# Shaping a minibinder against the response regulator CheY

A phenylalanine stands out from a helix on this target, with threonines and small hydrophobic residues around it and a glutamate near the helix's start. The protein is CheY from Alteromonadaceae, a chemotaxis response regulator, and the binder is an 89-residue miniprotein. Every structure and outcome here is a model's prediction, untested by experiment.

Target sequence: MDKLRPILVVDDVEAICTFICTVLQGNGYVHVDTAHDSAEVMSRVCRIDYQLILMDIKLPKVDGLELLSILHDEIPDAKIVMCSADTSEETVNLAYEIGAVGFLEKPVTPMSLLSLMERL

Starting binder: MRVRVFQMKNGELVAPPLGYEDEDEDEDSIEYAKVVDPDGEEYDLDFGDKEIADYFAETIEEKGGKVYEVEADSDDLEEVAEEVAKKVQ

Predicted structure:
């Protein structure tokens, strides 16, 4: 991934957002924003062309897979990676079918996150 | 043991990796943050790098709202969260 282009981290847990931001920034990614619900996601993507969105499937009041579908339709140039504790084949396959380009198992680790960034 | 826990704006509880001030300076610091989300789910965040863990702890301290010091028989964050909930009422 390009270290100068913006990344959006979406999780309702502030500590998880801070953790991911901290790992990315410690590895040279200079522009990492956070969002905690679908309203914040929509506000962010209206203003910034994100290269990558890391998004939790479990969000308040909305299914993250449903939000994935909306974003895939609205901003097809952005890469979207789903994060989830549920790694069932059904859930993973559905995420890719909708348009995700990657899938991270929670808990996210520096190794799993940075390996993903290398592959994208 | 004495555990420092930060209550974030959304109600989540965070024990940053340097929140355990009982450690000898010559020993490795705790490299995990312990988190209880608003739904009660527990997470251990492993940084793998002390500098990244230190930066995270500084960020949590800057962003965290209320700080609680609790006595717990272990570092089980669920037990700590129960004690904090009693004090927050």
């Amino acid at each position: 991934m390009d270290k100068l282009r913006p990344i959006l981290v979406v999780d309702d847990v502030e500590a998880i957002c801070t953790f991911i931001c901290t790992v990315l920034q410690g590895n040279g990614y200079v522009h990492v924003d956070t969002a905690h619900d679908s309203a914040e996601v929509m506000s962010r993507v209206c203003r910034i062309d994100y290269q990558l969105i890391l998004m939790d499937i479990k969000l308040p009041k909305v299914d993250g897979l449903e939000l994935l579908s909306i974003l895939h339709d609205e901003i097809p140039d952005a890469k979207i990676v789903m994060c989830s504790a549920d790694t069932s084949e059904e859930t993973v396959n559905l995420a890719y079918e909708i348009g995700a380009v990657g899938f991270l198992e929670k808990p996210v680790t520096p190794m799993s996150l940075l390996s993903l960034m290398e592959r994208l | 043991m004495r555990v420092r826990v930060f209550q974030m704006k959304n109600g989540e509880l965070v024990a940053p990796p340097l929140g355990y001030e009982d450690e000898d300076e010559d020993e490795d610091s705790i490299e995990y943050a312990k988190v209880v989300d608003p739904d009660g789910e527990e997470y251990d965040l492993d940084f793998g790098d002390k500098e990244i863990a230190d930066y995270f702890a500084e960020t949590i301290e800057e962003k965290g709202g209320k700080v609680y010091e609790v006595e717990a028989d272990s570092d089980d964050l669920e037990e700590v969260a129960e004690e904090v909930a009693k004090k927050v009422q």

At the outset, the binder's second helix lies against target Thr18, Phe19 and Thr22, while its strands meet target Val13 through Ile16. Each variant edits the best binder so far, called the incumbent, and is compared with it.

## 1. E12R and F56H

Binder Glu12, in the second strand, rests on target Val13 and Glu14 and hydrogen-bonds to the backbone of Glu14 and Ala15. Binder Phe56, in the second helix, contacts target Thr18 and Phe19.

For this pair, predicted binding is far lower, and the model cannot place the binder reliably. Arginine lacks a carboxylate to accept backbone hydrogen bonds, and histidine is more polar than phenylalanine. Either could be responsible.

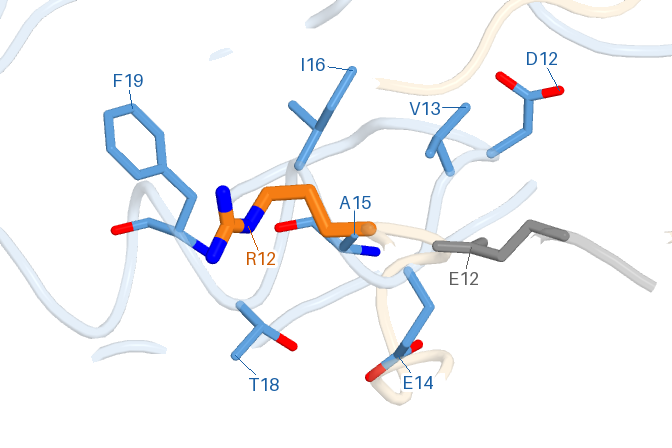
E12R overlaid on the earlier pose near target Val13, Glu14 and Ala15, with the old side chain gray, the new one orange and target residues blue. Here and below, any dashes link polar atoms that lie close in one sampled model; some don't hold up in repeat predictions, and the text doesn't count them.

## 2. V14L, I60F and K63Q

Binder Val14 grazes target Ala15. On the binder's second helix, Ile60 touches target Thr18, and Lys63 forms a salt bridge with target Glu14.

Here the edits sharply lower predicted binding, leaving no dependable arrangement. Glutamine gives up the charge pairing, and the two larger side chains may crowd their neighbors.

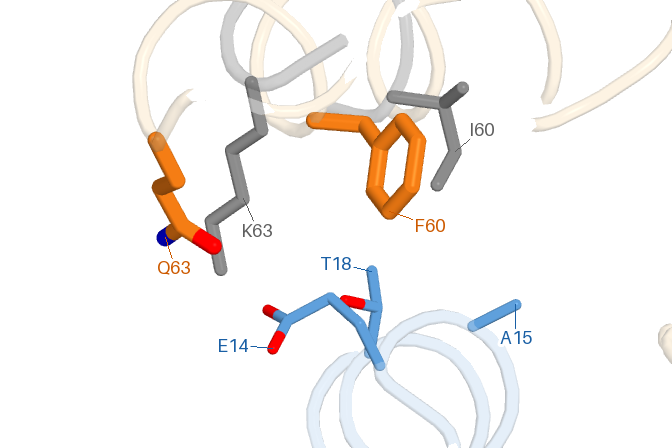
K63Q and I60F overlaid on the earlier pose beside target Glu14, Ala15 and Thr18.

## 3. M8A, N10D and K63E

All three binder positions face target Glu14: Met8 leans on it from the first strand, Asn10 brushes it from a loop, and Lys63 pairs with its charge.

The computed effect on binding, judged against the incumbent, is a large reduction, with no trustworthy pose. Two new acids would probably repel that glutamate, while alanine removes packing surface.

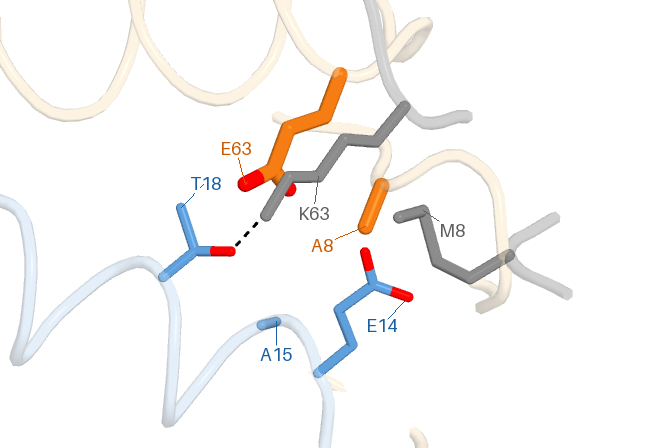
K63E and M8A with target Glu14, Ala15 and Thr18.

## 4. M8L, I52W and Y55L

Binder Met8 contacts target Glu14. Binder Ile52 and Tyr55, a turn apart on the second helix, both rest on target Thr22.

In this variant, predicted recognition of the target improves, and it becomes the incumbent. Trp52 spans target Thr22, Val23, Gly26 and Pro110, Leu8 reaches Ala15 as well as Glu14, and Leu55 only skims Thr22. Binder Asp46 gains contact with target Pro107, and binder Tyr43 leaves target Ile16. Binder Lys63 trades its salt bridge for packing against target Thr18.

Tryptophan's broad ring covering a largely nonpolar patch is a plausible explanation, though the three edits are not tested separately.

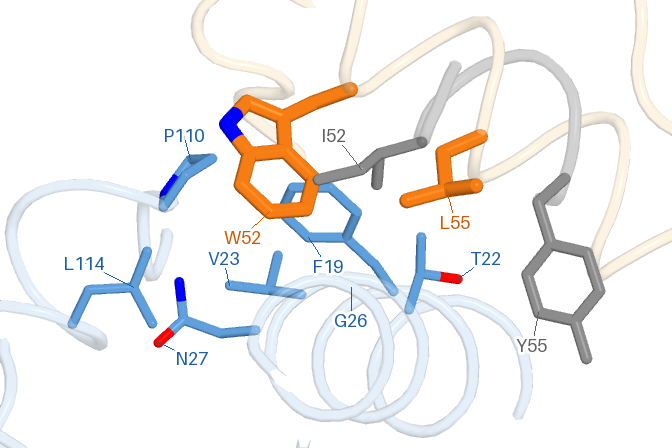
I52W and Y55L with target Phe19, Thr22, Val23, Gly26 and Pro110.

## 5. E12A, L45A and F47V

Binder Glu12 holds the backbone of target Glu14 and Ala15. Binder Leu45, in the fourth strand, contacts target Ile16 and Phe19, and the nearby loop residue Phe47 also meets Phe19.

The predicted binding outcome, relative to the incumbent, is a heavy loss, and the binder's placement becomes uncertain. Shortening all three side chains probably removes both a polar anchor and much of the cover over target Phe19.

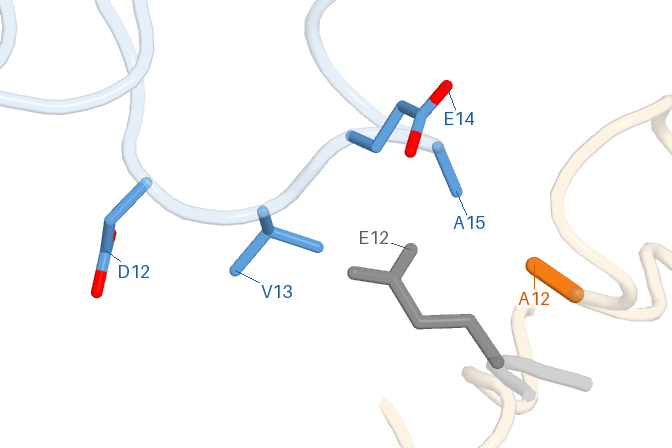
E12A with target Asp12, Val13, Glu14 and Ala15.

## 6. L8H, D44S and L45A

Binder Leu8 lies on target Glu14 and Ala15. In the binder's fourth strand, Asp44 touches target Pro107, and Leu45 touches target Ile16 and Phe19.

For these edits, modelled binding is much lower, without a convincing complex. L45A recurs from the previous variant, suggesting that target Phe19 needs a sizable neighbor, although polar histidine at position 8 could also contribute.

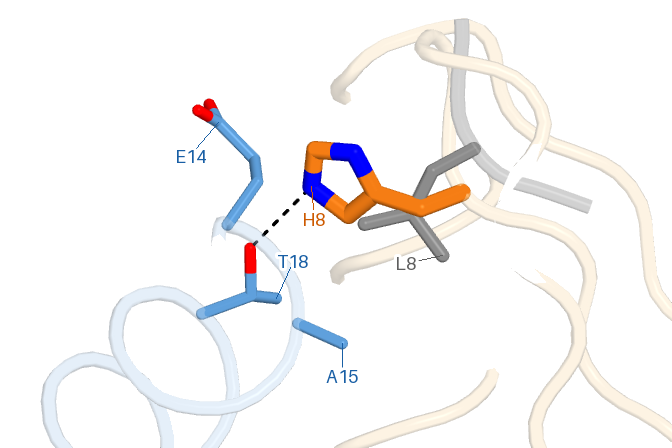
L8H with target Glu14, Ala15 and Thr18.

## 7. N10R, E12D and L55R

Binder Asn10 lightly touches target Glu14, binder Glu12 bonds to the backbone there, and binder Leu55 skims target Thr22.

Here the edits lower predicted binding. Arg10 contacts target Glu14 and His36, and it and binder Lys9 make backbone hydrogen bonds with Glu14. Arg55 bonds to the backbone of target Gly26. Asp12 keeps the old backbone bonds but sits close to the like charge of target Glu14, while binder Asp44 and Asp46 lose target Pro107. Repulsion and lost packing may outweigh the added hydrogen bonds.

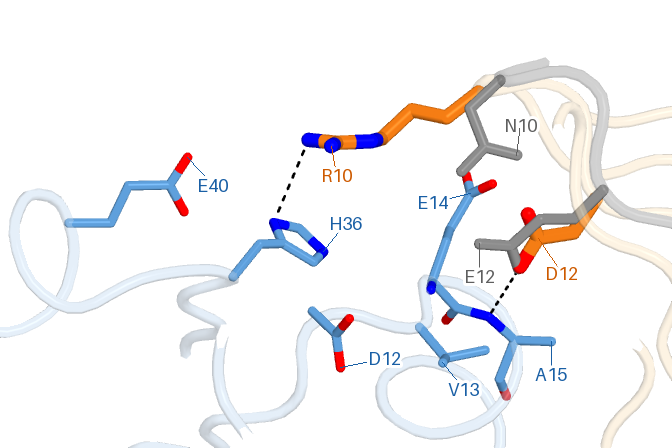
E12D and N10R with target Val13, Glu14, Ala15 and His36.

## 8. D46P and K63Y

Binder Asp46, in the fourth strand, sits against target Pro107 and Thr109. Binder Lys63 lies along target Thr18.

The expected effect on binding, judged against the incumbent, is a steep reduction, and no reliable pose emerges. Proline lacks a backbone NH and could distort the strand, or tyrosine may fit poorly beside target Thr18.

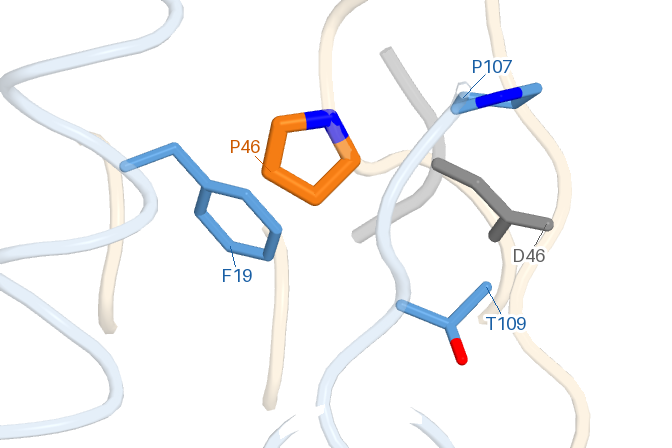
D46P overlaid on the earlier pose near target Phe19, Pro107 and Thr109.

## 9. D46N and L55M

Binder Asp46 contacts target Pro107 and Thr109, while binder Leu55 has only a glancing contact with target Thr22.

In this variant, predicted recognition is about equal to the incumbent's, so neither edit is kept. Asn46 preserves both contacts, and Met55 brushes target Thr22 and Gly26. Shape seems to matter more than charge at position 46.

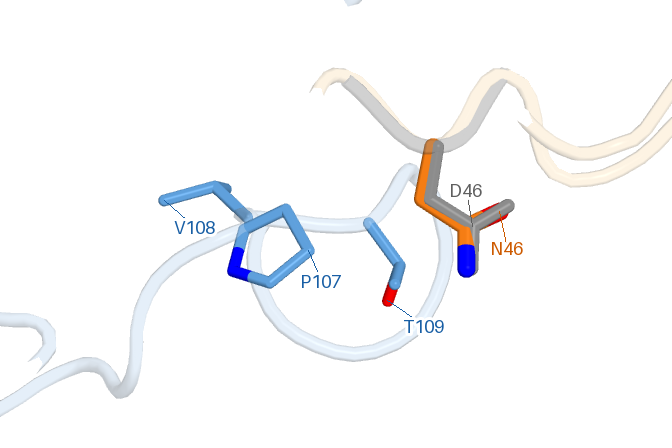
D46N with target Pro107, Val108 and Thr109.

## 10. L8F and I60T

Binder Leu8 covers target Glu14 and Ala15, and binder Ile60 now only grazes target Thr18.

The computed binding outcome, against the incumbent, is roughly a wash, and the incumbent stays. Phe8 extends to target Thr18 while keeping the old contacts, and Thr60 remains marginal. Position 8 apparently has room for a ring, with no evident benefit in this pairing.

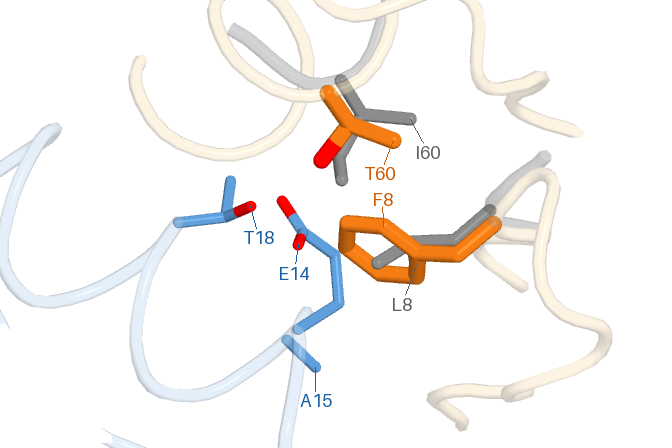
L8F and I60T with target Glu14, Ala15 and Thr18.

## 11. Y43I, L45M and W52N

Binder Tyr43 contacts target Val13, and binder Leu45 meets target Ile16 and Phe19. Binder Trp52 covers the patch from target Thr22 to Pro110.

For this trio, predicted binding is far lower. Ile43 keeps target Val13, and Met45 touches Ala15 and Phe19, but Asn52 retains only a faint contact with Pro110. Binder Lys63 also leaves target Thr18. Uncovering the tryptophan's patch is the likeliest cause.

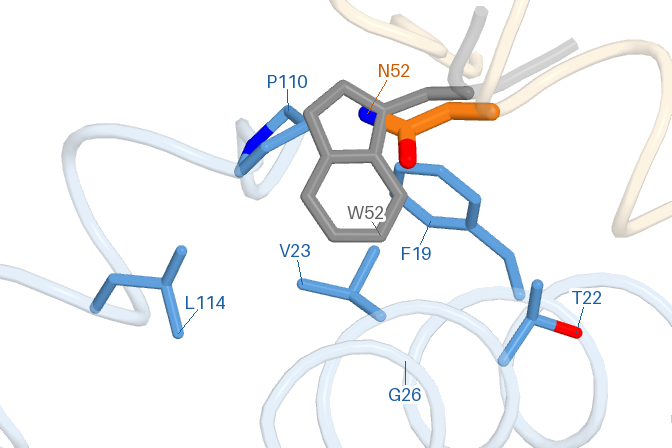
W52N with target Phe19, Thr22, Val23, Gly26 and Pro110.

## 12. E12F and D44L

Binder Glu12 hydrogen-bonds to the backbone of target Glu14 and Ala15, and binder Asp44 rests on target Pro107.

Here the edits lower modelled binding. Phe12 makes no lasting target contact, although Leu44 keeps Pro107 and binder Phe56 gains target Thr22. Backbone NH groups at the start of a helix lack partners within it, so a carboxylate suits them. Losing that cap probably explains the decline.

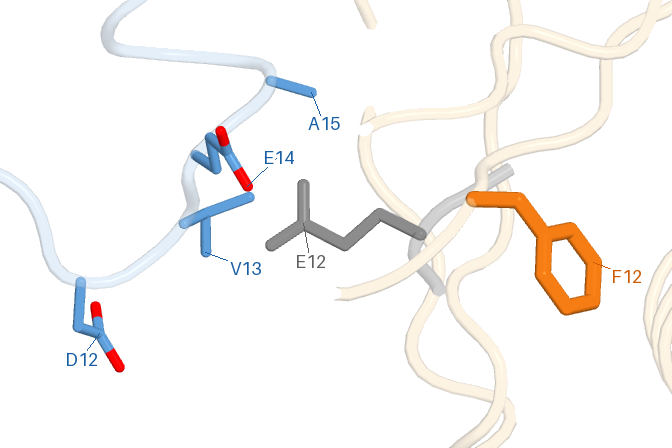
E12F with target Asp12, Val13, Glu14 and Ala15.

## 13. D44W, L55S and F56D

Binder Asp44 touches target Pro107, binder Leu55 skims target Thr22, and binder Phe56 presses against target Thr18 and Phe19.

The predicted effect on binding, judged against the incumbent, is a large reduction, with the pose unresolved. Burying aspartate against target Phe19 would be costly, though the bulk of Trp44 or the weaker helix preference of Ser55 may also matter.

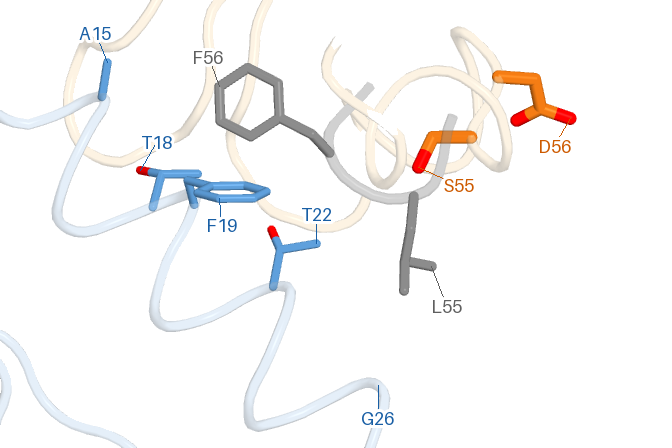
F56D and L55S overlaid on the earlier pose near target Thr18, Phe19 and Thr22.

## 14. L8H, W52E and L55T

Binder Leu8 meets target Glu14 and Ala15. Binder Trp52 spans target Thr22, Val23, Gly26 and Pro110, with Leu55 at the edge of Thr22.

In this variant, computed recognition is far poorer than the incumbent's, and the model finds no credible fit. All three replacements are more polar, and glutamate seems particularly ill suited to target Val23 and Pro110.

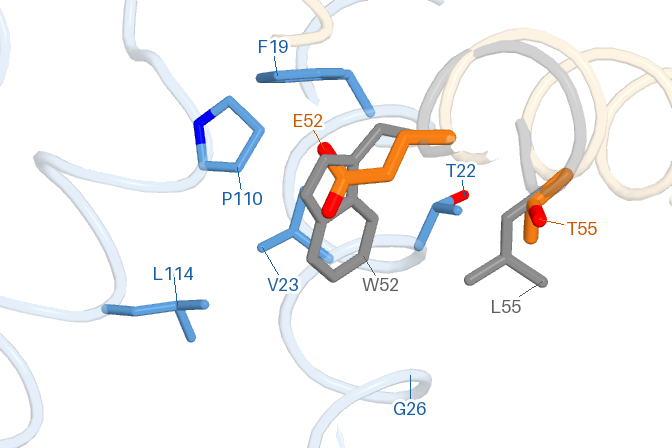
W52E and L55T with target Thr22, Val23, Gly26 and Pro110.

## 15. W52A, F56L and T59V

These positions line the binder's second helix. Trp52 covers the patch around target Val23, Phe56 meets target Thr18 and Phe19, and Thr59 touches Thr18 while hydrogen-bonding to target Thr22.

The expected binding outcome, relative to the incumbent, is a major loss, again without a secure placement. Nonpolar character alone appears insufficient when two rings and a hydroxyl disappear together.

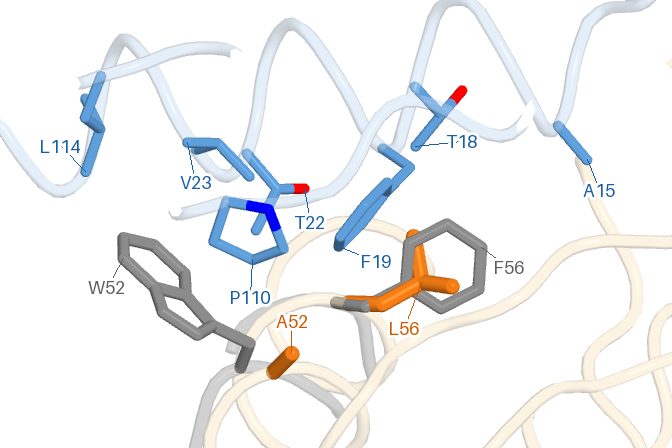
W52A and F56L overlaid on the earlier pose near target Thr18, Phe19, Val23 and Pro110.

## 16. I30E, D46N and E82R

Binder Ile30, in a loop, and Glu82, in the third helix, have no stable target contacts. Binder Asp46 touches target Pro107 and Thr109.

For this combination, predicted binding is higher, and all three edits enter the incumbent. Asn46 keeps the same partners, while Glu30 and Arg82 stay off the interface, so contacts do not explain the gain. Both proteins are acidic, and the binder's reduced negative charge might ease repulsion.

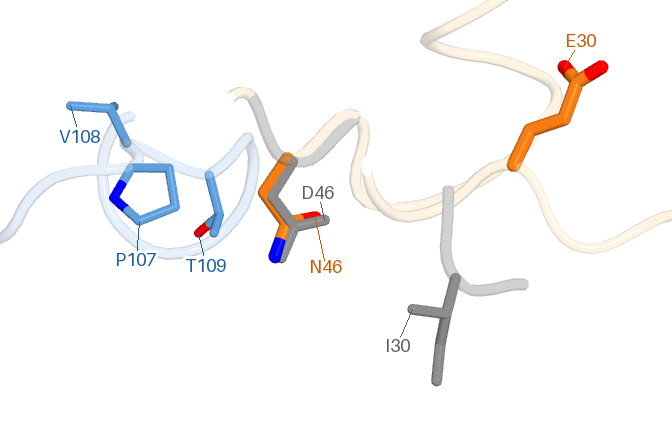
D46N and I30E, with target Pro107, Val108 and Thr109.

## 17. P16L and E42V

Binder Pro16 lies in the second strand and Glu42 in the fourth. Neither touches the target consistently.

Here the edits greatly raise predicted binding, and both are kept. Neither new side chain makes lasting target contact, but binder Tyr32 now meets target Pro107, and binder Thr59 leaves target Thr18. The benefit may be indirect: leucine restores a backbone NH, and valine favors strands and removes another acid.

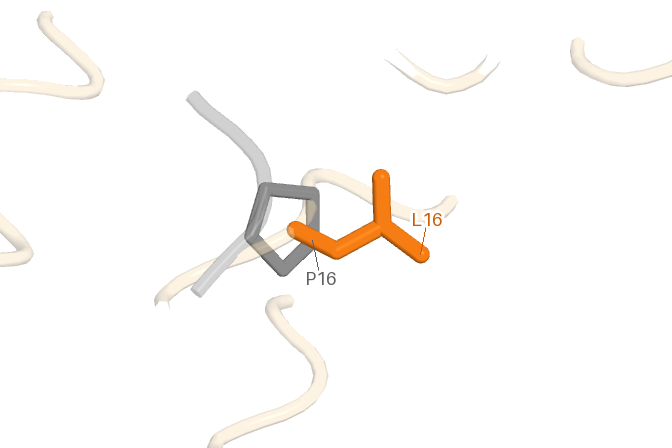
P16L, with no target residue near enough to be drawn.

## What this target asks of a binder

Variant 17 is the best overall, carrying M8L, P16L, I30E, E42V, D46N, I52W, Y55L and E82R. Its interface is modelled with confidence, and its predicted binding is far better than the starting design's.

Final binder: MRVRVFQLKNGELVALPLGYEDEDEDEDSEEYAKVVDPDGEVYDLNFGDKEWADLFAETIEEKGGKVYEVEADSDDLEEVAREVAKKVQ

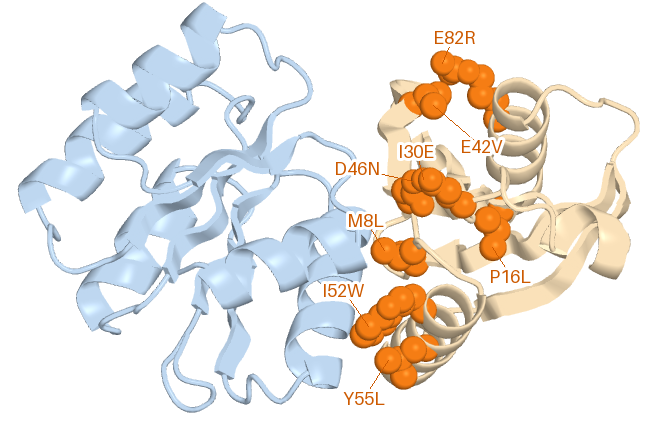
The final complex, with the target pale blue, the binder pale orange and side chains that differ from the start as orange spheres.

The predictions favor a hydrophobic enclosure around target Phe19, formed by binder Leu45, Phe47, Trp52 and Phe56. Position 52 fares best as a large aromatic that also reaches target Thr22, Val23 and Pro110. Alongside it, binder Thr59 offers a hydroxyl to target Thr22, and Lys63 lies against target Thr18.

At the start of the target helix, they favor glutamate at binder position 12 to cap the backbone, with leucine or phenylalanine at position 8. Binder Tyr32, Asp44 and Asn46 meet target Pro107, and position 46 accepts either aspartate or asparagine. Strand-friendly residues and less negative charge away from the interface may also help.

Because every variant combines edits, these assignments remain inferences. The predictions argue against small or polar residues around target Phe19, extra acids near target Glu14, proline in the binder's strands, and giving up the cap made by binder Glu12.